# Designing a minibinder for indolepyruvate oxidoreductase subunit beta

The target is the beta subunit of indolepyruvate oxidoreductase from Candidatus Caldatribacterium, or possibly one domain of it. Its binding site combines a hydrophobic patch with several arginines, spread across helices and loops.

Target sequence: MKGSMVLCGVGGMGILKASEVIAHLVVQEGLSVRQSEVHGMAQRGGSVVTHLRYGEEVFSPLLFRGEADFMVAFEELEALRYLPYLRRGGTVILNRLTMCPPGFDPSRYPKGIPETLEGAGFTVLAVPATDIALELGDIRVTNSVLLGVLSRVFPVGTERSWEEALQKAFRGKALDLNLEAFRRGRE

Starting binder, 89 residues: QKLKFSLKFFSEEDRKILEEKEDDPDGLIAFFKEMAKKFKSSDDDEEDDEVIFDLVEFIFEVIMEYFGELSPEQINELFSLMVELARPQ

Modelled complex:
């Protein structure tokens, strides 16, 4: 069992925490994992991209073009920015969110990014994870909604394994909300 | 902005075209379509992959810089081009 993933979005969205949960999951299932935050040169509100590689033996976290099996994109434009990492027919777990940087007119933001990705041959699992997190009362659980969606197709772990990984990353009331968010994304 | 014109993959002619097209969104889109044809040739090497990453990033930066001046249709063309550039062969 081996594979790779790219996670991307804007700073403060819990992208690194999501990567941490995935790393816990992978290690729990007896695999090696390497992850690295990749600092891009572009300056859009603190863009964040993380590479994650897993398998029986992993020596480098860094990915080549077309290598990733999965992308978890916390924002739609960031998905396009880092799309070259995704393999032919790869899967995008996509948050239905478009964040306008300063000076952006939101009404001019084009629609149809998920459809464009599907038309190009990628499998897209799009979810309004930020809206779901807000309904639960805490925008910070957006990452766990996306992890719930990922858990439907990720080849490692069971629902219980994922919940155990969440227990390692969160405590108390935060854990309860993240478990609920995860279950919502898994539905 | 100086960073945009210093990409090592652009010839002197490419840089002149970019300077001419800075205020012409349709001209910029046409330029990027020609760059995509140029670098999506059947020759597969690591230099072409690096160029694809840089070109996708450059188009993204153009969208951000000129977003207020681009129509929704023009932005959609650029998004579609980013996706086409990114597709593995």
């Amino acid at each position: 069992m081996k594979g790779s993933m790219v996670l991307c979005g804007v700073g403060g969205m819990g992208i690194l925490k999501a990567s941490e949960v995935i790393a816990h999951l992978v290690v729990q299932e007896g695999l090696s994992v390497r992850q690295s935050e990749v600092h891009g040169m572009a300056q859009r509100g603190g863009s964040v991209v993380t590479h994650l590689r897993y398998g029986e033996e992993v020596f480098s976290p860094l990915l080549f073009r077309g290598e990733a099996d999965f992308m978890v994109a916390f924002e739609e434009l960031e998905a396009l920015r880092y799309l070259p990492y995704l393999r032919r027919g790869g899967t995008v777990i996509l948050n239905r969110l478009t964040m306008c940087p300063p000076g952006f007119d939101p009404s001019r933001y084009p629609k149809g990014i998920p459809e464009t990705l599907e038309g190009a041959g990628f499998t897209v699992l799009a979810v309004p994870a930020t809206d779901i997190a807000l309904e639960l009362g805490d925008i910070r659980v957006t990452n766990s909604v996306l992890l719930g969606v990922l858990s439907r197709v990720f080849p490692v772990g069971t629902e219980r394994s994922w919940e155990e990984a969440l227990q390692k990353a969160f405590r108390g009331k935060a854990l309860d909300l993240n478990l609920e968010a995860f279950r919502r994304g898994r539905e | 902005q100086k960073l945009k014109f210093s990409l090592k993959f652009f010839s002197e002619e490419d840089r002149k075209i970019l300077e001419e097209k800075e205020d012409d969104p349709d001209g910029l889109i046409a330029f990027f379509k020609e760059m995509a044809k140029k670098f999506k040739s059947s020759d597969d090497d690591e230099e072409d992959d690096e160029v694809i990453f840089d070109l996708v990033e450059f188009i993204f930066e153009v969208i951000m810089e000129y977003f207020g001046e681009l129509s929704p249709e023009q932005i959609n063309e650029l998004f579609s081009l980013m996706v086409e550039l990114a597709r593995p062969q």

The target's helical Leu77, Leu80, Leu83 and Pro84 offer nonpolar surface, with Arg81 among them and Arg65, Arg88, Phe104 and Arg108 nearby. The binder meets them mainly with helices 3 and 4. Each round mutates the best design so far, the parent sequence. All structures and binding effects here are computed, not measured in a lab.

## Round 1: Phe53Tyr and Met64Glu

Against the starting sequence, Phe53Tyr with Met64Glu is predicted to bind far worse. Both sit in helix 3, where Phe53 rests on the target's Arg65, Pro84 and Tyr85, and Met64 on its Arg44, Leu77 and Pro101. Adding a hydroxyl and a charge may disturb that packing, but the variant has no reliable pose to inspect.

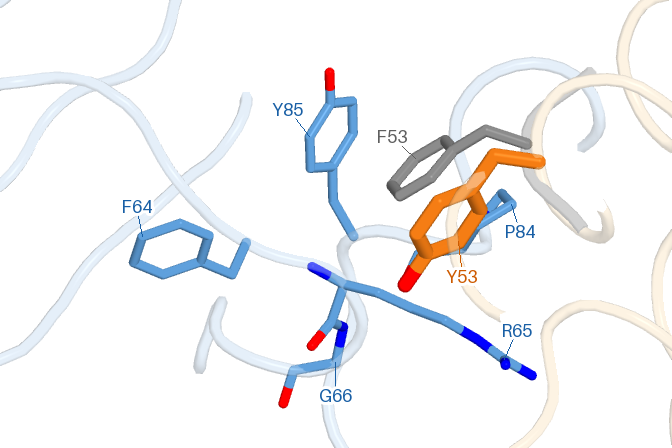
Phe53Tyr laid onto the earlier pose near the target's Arg65, Pro84 and Tyr85, with the old side chain gray, the new one orange and target residues blue. Only one of the repeated predictions is pictured each time, with dashes for its possible hydrogen bonds; only those that persist from model to model count as bonds in the text.

## Round 2: Asp43Ala and Met64Glu

With Asp43Ala and Met64Glu, the modelled complex seems more loosely bound. The binder's loop residue 43 goes from no steady contact to grazing the target's Arg65. Glu64 gives up methionine's packing and only brushes the target's Arg81 and Phe104, plausibly leaving its charge without a firm partner.

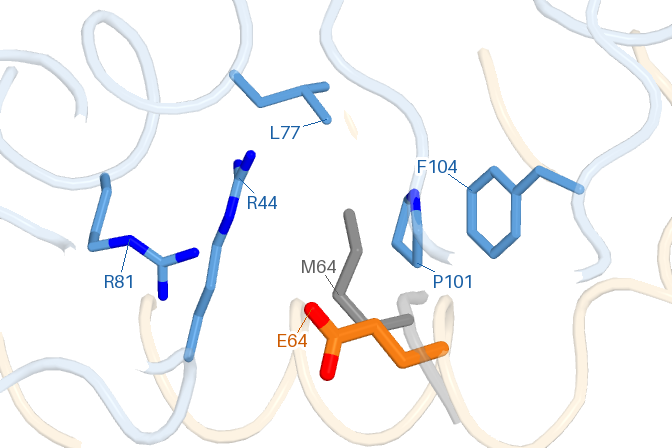
Met64Glu with the target's Arg44, Leu77, Arg81, Pro101 and Phe104.

## Round 3: Phe53Tyr, Met64Glu and Ala86Leu

Together, Phe53Tyr, Met64Glu and Ala86Leu are predicted to help binding, and they become the parent sequence. The pose shifts: Tyr53 lies against the target's Arg65, Gly66 and Pro84, and Glu64 forms a salt bridge with its Arg81. The binder's Asp49 switches from the target's Arg65 to Arg88, while Glu50 picks up Arg65.

Only Ala86Leu, in helix 4, separates this variant from round 1, so it makes the difference in this background. Alanine touched the target's Leu83 and Pro84; leucine packs on Leu83, and its extra bulk may settle the new pose.

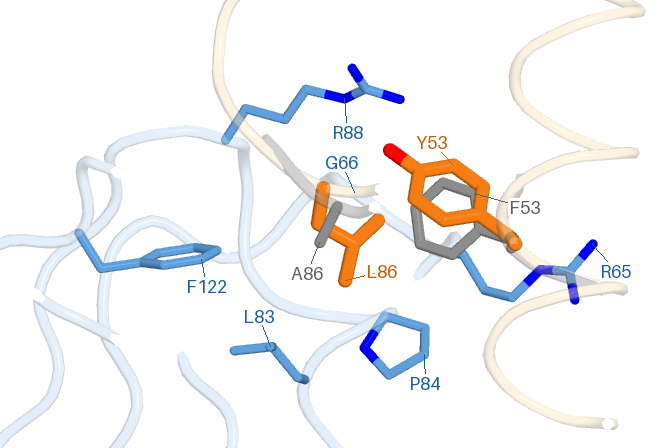
Phe53Tyr and Ala86Leu, with the old binder laid onto the new pose, near the target's Arg65, Leu83, Pro84 and Phe122.

## Round 4: Leu70Phe and Asn76Asp

The calculation for Leu70Phe and Asn76Asp suggests better binding, so both join the parent sequence. The binder's loop residue 70 keeps its backbone hydrogen bond to the target's Arg108, and residue 76 in helix 4 still just skims the target's Pro110 and Lys111. The binder's Phe67 gains contact with the target's Asp105. Aspartate might suit the nearby lysine, but the contacts explain little.

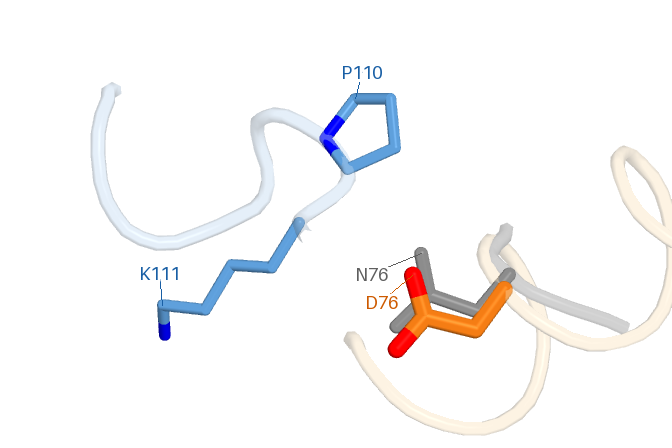
Asn76Asp beside the target's Pro110 and Lys111.

## Round 5: Tyr53His, Gly68Glu and Pro72Ser

Tyr53His, Gly68Glu and Pro72Ser probably make a worse binder, by the prediction. The smaller His53 loses the target's Gly66. Glu68, ending helix 3, adds a salt bridge to the target's Arg44, and Ser72 in helix 4 trades packing on its Arg108 for a hydrogen bond to the Ser107 backbone. These gains apparently cannot offset the losses, which include the binder's Glu50 salt bridge and its Met82 and Val83 packing on the target's leucines.

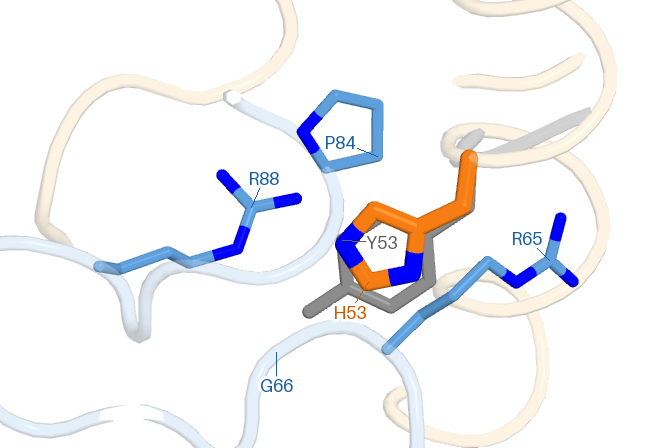
Tyr53His with the target's Arg65, Gly66, Pro84 and Arg88.

## Round 6: Tyr53Phe and Arg87Tyr

Compared with the parent sequence, Tyr53Phe plus Arg87Tyr has far worse predicted binding. No dependable pose emerges. In the parent, the binder's Arg87, just past helix 4, hydrogen-bonds to the target's Gly119 backbone and packs on Ala120. A rigid ring may not reproduce that reach, though the hydroxyl removed from binder position 53 could also matter.

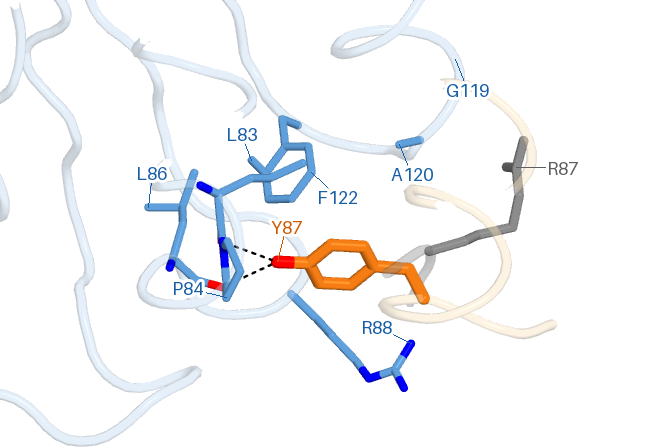
Arg87Tyr near the target's Arg88, Gly119, Ala120 and Phe122.

## Round 7: Phe60Glu, Phe67Val and Leu85Met

With Phe60Glu, Phe67Val and Leu85Met, the computed complex looks much more loosely bound. Phe60, in helix 3, covered the target's Leu77, Leu80 and Arg81; glutamate makes a salt bridge to the arginine but abandons both leucines, a plausible cost. Further along the helix, Val67 keeps the target's Phe104 and Arg108 but loses Asp105. Met85 in helix 4, like leucine before it, hardly reaches the target's Arg88.

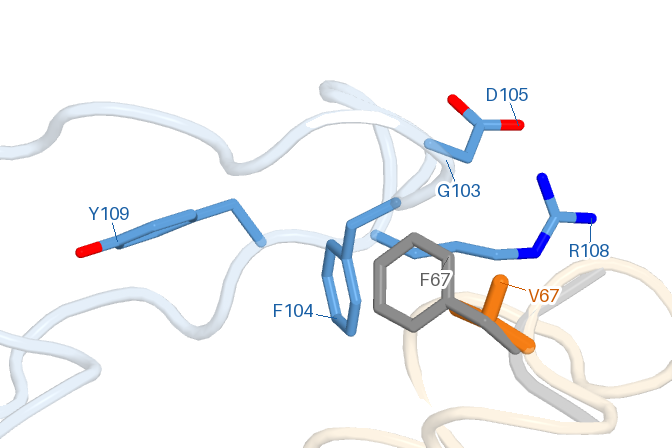
Phe67Val with the target's Phe104, Asp105 and Arg108.

## Round 8: Tyr53Phe and Phe70Val

The pairing of Tyr53Phe and Phe70Val seems to hurt predicted binding badly. Again the pose is uncertain. Valine's branching might disturb the binder loop that hydrogen-bonds to the target's Arg108. Sharing Tyr53Phe with round 6 hints that this pose prefers tyrosine, but that mutation is never tested alone, and the starting pose accommodated phenylalanine.

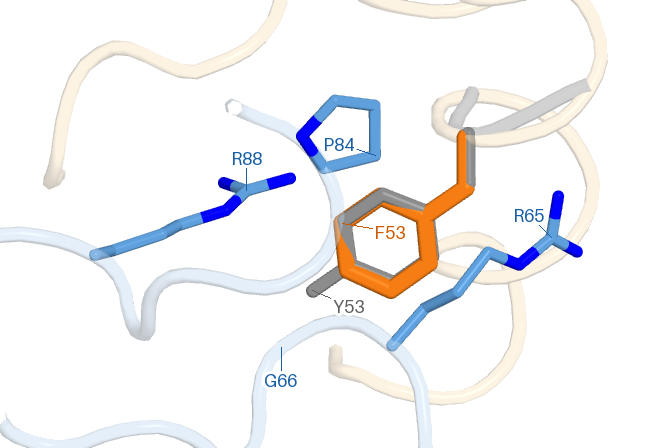
Tyr53Phe near the target's Arg65, Gly66 and Pro84.

## Round 9: Ile52Arg, Ser80Gly and Leu86Gln

Modelling Ile52Arg, Ser80Gly and Leu86Gln suggests far poorer binding. With no convincing pose, the reasons are guesses. Gln86 puts a polar group where leucine packed on the target's Leu83 and Phe122. Arg52, in helix 3, brings positive charge near the target's Arg88. Ser80 only grazed the target's Thr116, but glycine there could loosen helix 4.

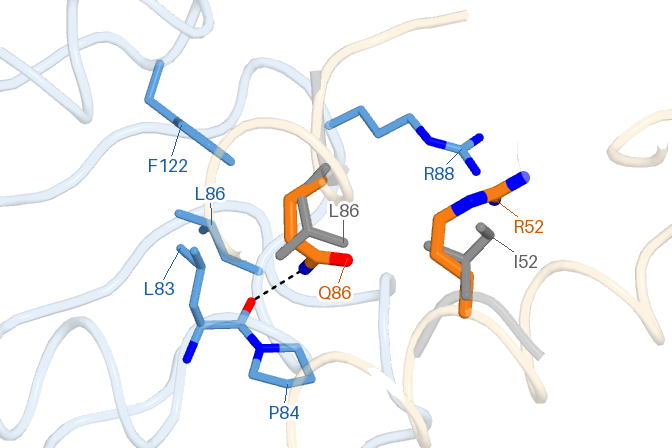
Leu86Gln and Ile52Arg near the target's Leu83, Arg88 and Phe122.

## Round 10: Asp49Lys and Pro88Ala

Asp49Lys with Pro88Ala is expected to be a much worse binder. Both binder positions engaged the target's Arg88. Lys49, in helix 3, reverses the charge and loses the salt bridge, while Ala88 in the tail retains only a trace of proline's packing. Releasing that arginine from both sides likely accounts for the drop.

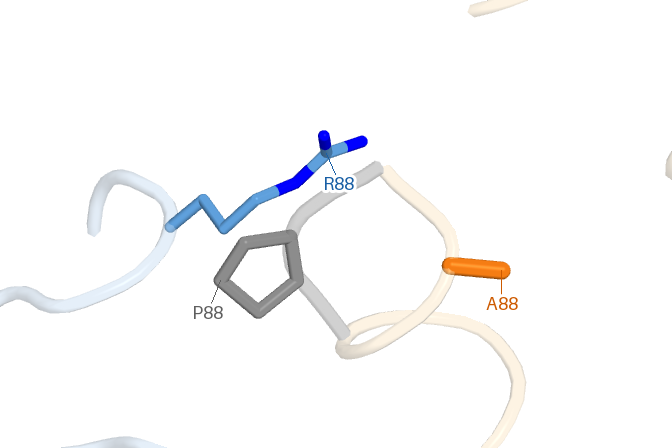
Pro88Ala beside the target's Arg88, with the old binder laid onto the new pose.

## Round 11: Glu57Lys, Phe60Gln and Phe79Leu

The variant carrying Glu57Lys, Phe60Gln and Phe79Leu is judged far worse in predicted binding. It finds no trustworthy pose. Lysine in helix 3 replaces a salt-bridge partner of the target's Arg65 with a like charge. The other mutations remove rings from helices 3 and 4 that both covered the target's Leu77 and Leu80. Any of these could contribute.

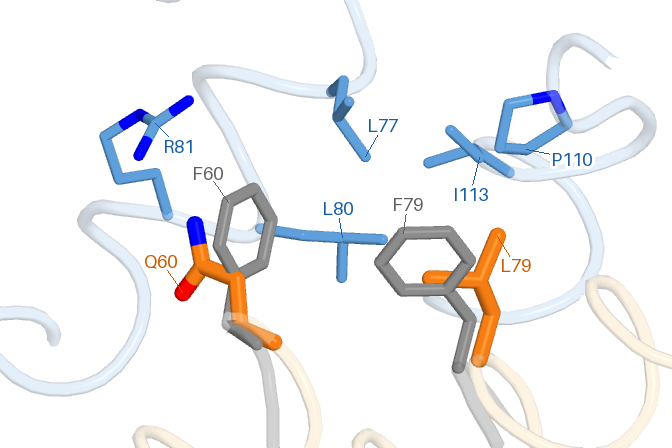
Phe79Leu and Phe60Gln near the target's Leu77, Leu80, Arg81 and Pro110.

## Round 12: Glu57Leu, Leu85Lys and Arg87Lys

With Glu57Leu, Leu85Lys and Arg87Lys, the predicted complex appears far looser. Leu57 touches the target's Arg65 and Pro84 but cannot form a salt bridge. Lys85 gains a backbone hydrogen bond to the target's Arg88, while Lys87 loses arginine's bond to Gly119. The binder's Met82 and Val83 also slip off the target's Leu80 and Leu83. Keeping contact is apparently not enough when the chemistry changes.

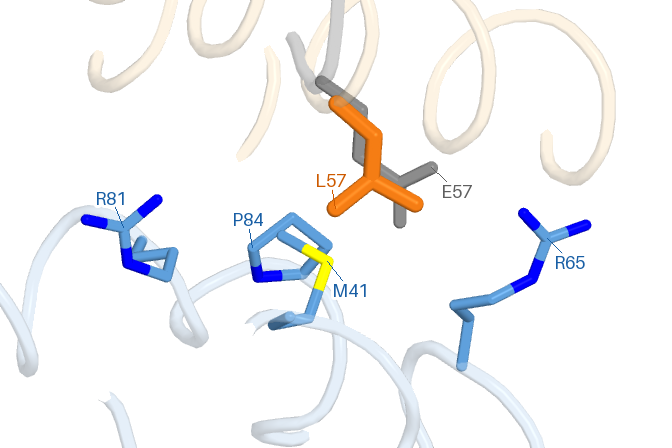
Glu57Leu with the target's Met41, Arg65, Arg81 and Pro84.

## Round 13: Glu57His and Ile75Leu

Glu57His and Ile75Leu seem to hurt binding in the model. Leu75, in helix 4, packs on the target's Arg108 just as isoleucine did. His57 holds neither the target's Arg65 nor Pro84, making it the likelier cause. Every variant lacking the acid at binder position 57 fares worse, though each carries other mutations.

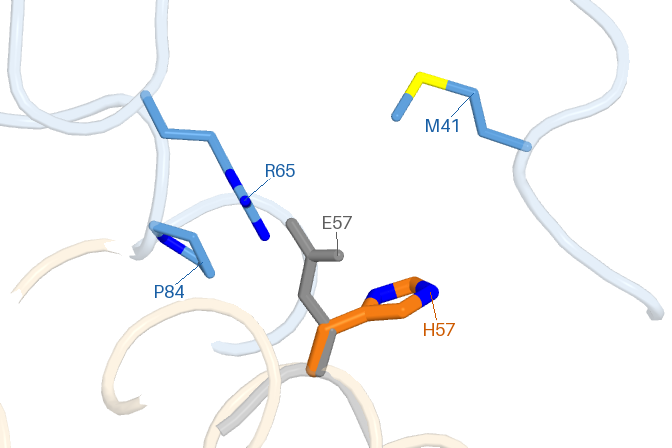
Glu57His with the target's Met41, Arg65 and Pro84.

## Round 14: Phe70Leu, Phe79Leu and Val83Thr

Calculations on Phe70Leu, Phe79Leu and Val83Thr point to poorer binding. Leu70 loses the backbone hydrogen bond to the target's Arg108. Leu79 leaves the target's Leu77, Leu80 and Pro110 for Thr116. Thr83, also in helix 4, hydrogen-bonds to the target's Thr116 backbone and packs on Gly119 and Ala120, but gives up Leu83 and Leu117. The hydrophobic patch seems less well covered.

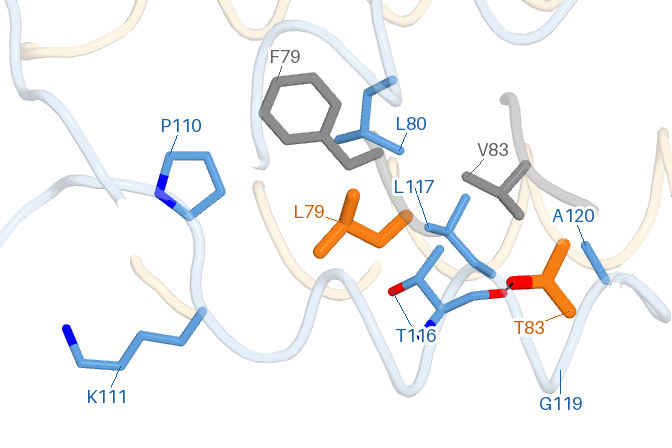
Val83Thr and Phe79Leu near the target's Leu80, Pro110, Thr116, Leu117 and Ala120.

## Round 15: Ile52Leu, Phe79Ser and Pro88Ile

By the prediction, Ile52Leu, Phe79Ser and Pro88Ile probably give a worse binder. Little Ser79 reaches the target's Leu80 but not Leu77 or Pro110, again suggesting a need for a large side chain. Leu52 and Ile88 both lose touch with the target's Arg88, as does the binder's Asp49, so the blame may be shared.

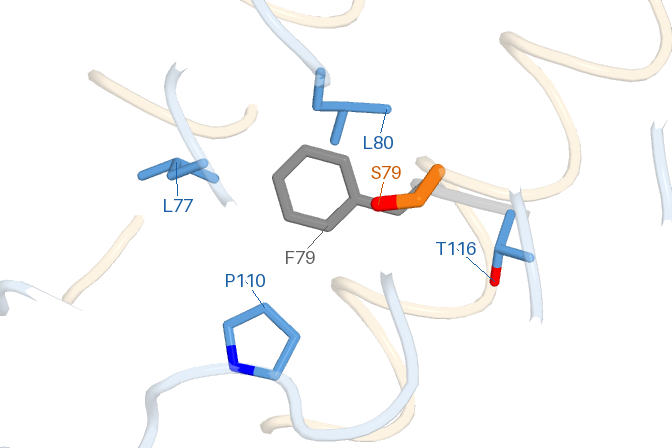
Phe79Ser with the target's Leu77, Leu80, Pro110 and Thr116.

## Round 16: Phe67Val and Pro72Ala

Set against the parent sequence, Phe67Val with Pro72Ala has better predicted binding and is carried forward. Val67 keeps the target's Phe104 and Arg108, while Ala72 only brushes its Ser107 and Arg108. The binder's Ile63 now packs on the target's Phe104, perhaps because valine leaves room. Other contacts vanish, including the binder's Gly68 backbone bond, so the gain is only partly explained. Valine's presence here also shifts suspicion in round 7 toward Phe60Glu.

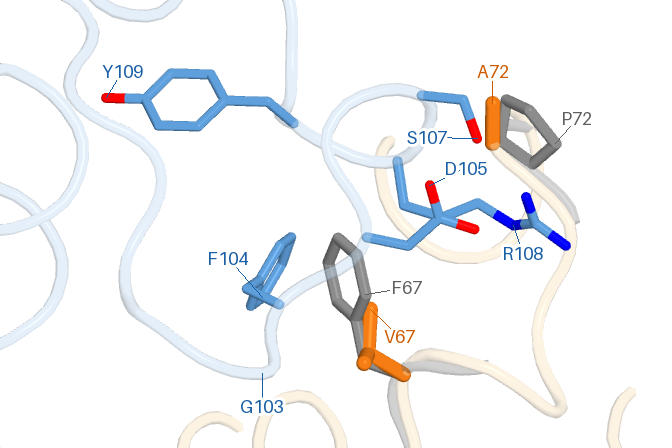
Phe67Val and Pro72Ala near the target's Phe104, Ser107 and Arg108.

## Round 17: Phe70Asp, Ser80Leu and Leu86Tyr

With Phe70Asp, Ser80Leu and Leu86Tyr, the complex is predicted to be far more weakly bound. No reliable pose is found. Tyr86 may be too bulky for leucine's place against the target's Leu83 and Phe122. Alternatively, Leu80 could crowd the target's Thr116, or Asp70 could unsettle the binder loop beside the target's Arg108.

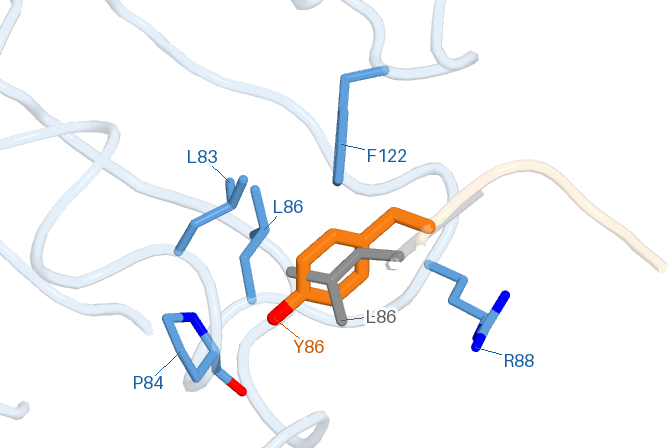
Leu86Tyr near the target's Leu83, Pro84 and Phe122.

## The final design

The best design comes from round 16 and carries Phe53Tyr, Met64Glu, Phe67Val, Leu70Phe, Pro72Ala, Asn76Asp and Ala86Leu. It is predicted to bind far better than the start, with a confidently modelled interface.

Final sequence: QKLKFSLKFFSEEDRKILEEKEDDPDGLIAFFKEMAKKFKSSDDDEEDDEVIYDLVEFIFEVIEEYVGEFSAEQIDELFSLMVELLRPQ

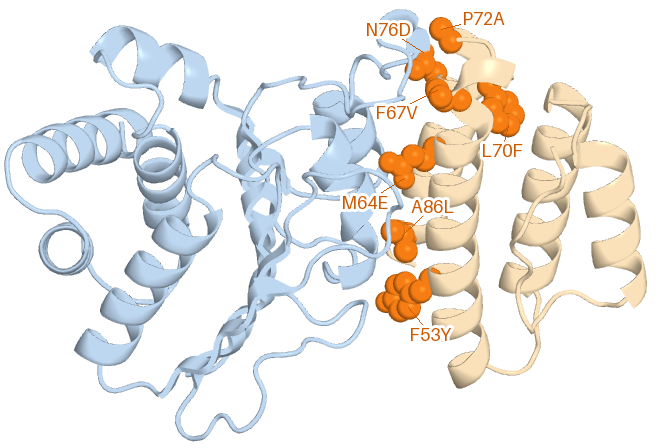
The final complex, with the target pale blue, the binder pale orange and side chains that differ from the start as orange spheres.

## What this target wants

The predictions favor a well-covered hydrophobic center. The binder's Phe60 and Phe79 lie over the target's Leu77 and Leu80, while its Val83 and Leu86 meet the target's Leu83. The evidence for leucine at binder position 86 is the most direct, since one comparison isolates it.

Around that center, they favor acids facing the target's arginines: Asp49 for Arg88, Glu64 for Arg81, and Glu50, Asp54 and Glu57 for Arg65. The binder's Tyr53 packs on the target's Arg65 and Pro84. At one edge, the binder's Ile63 and Val67 provide nonpolar contact with the target's Phe104, and its Phe70 backbone holds the target's Arg108. At the other, its Arg87 bonds to the target's Gly119 and its Pro88 rests on the target's Arg88.

The predictions discourage removing or reversing the acids at binder positions 49 and 57, shrinking the two central rings, and putting polar groups on the leucine patch. Because mutations arrive in groups, these are trends, but a new salt bridge or hydrogen bond repeatedly fails to rescue a design that loses its central packing.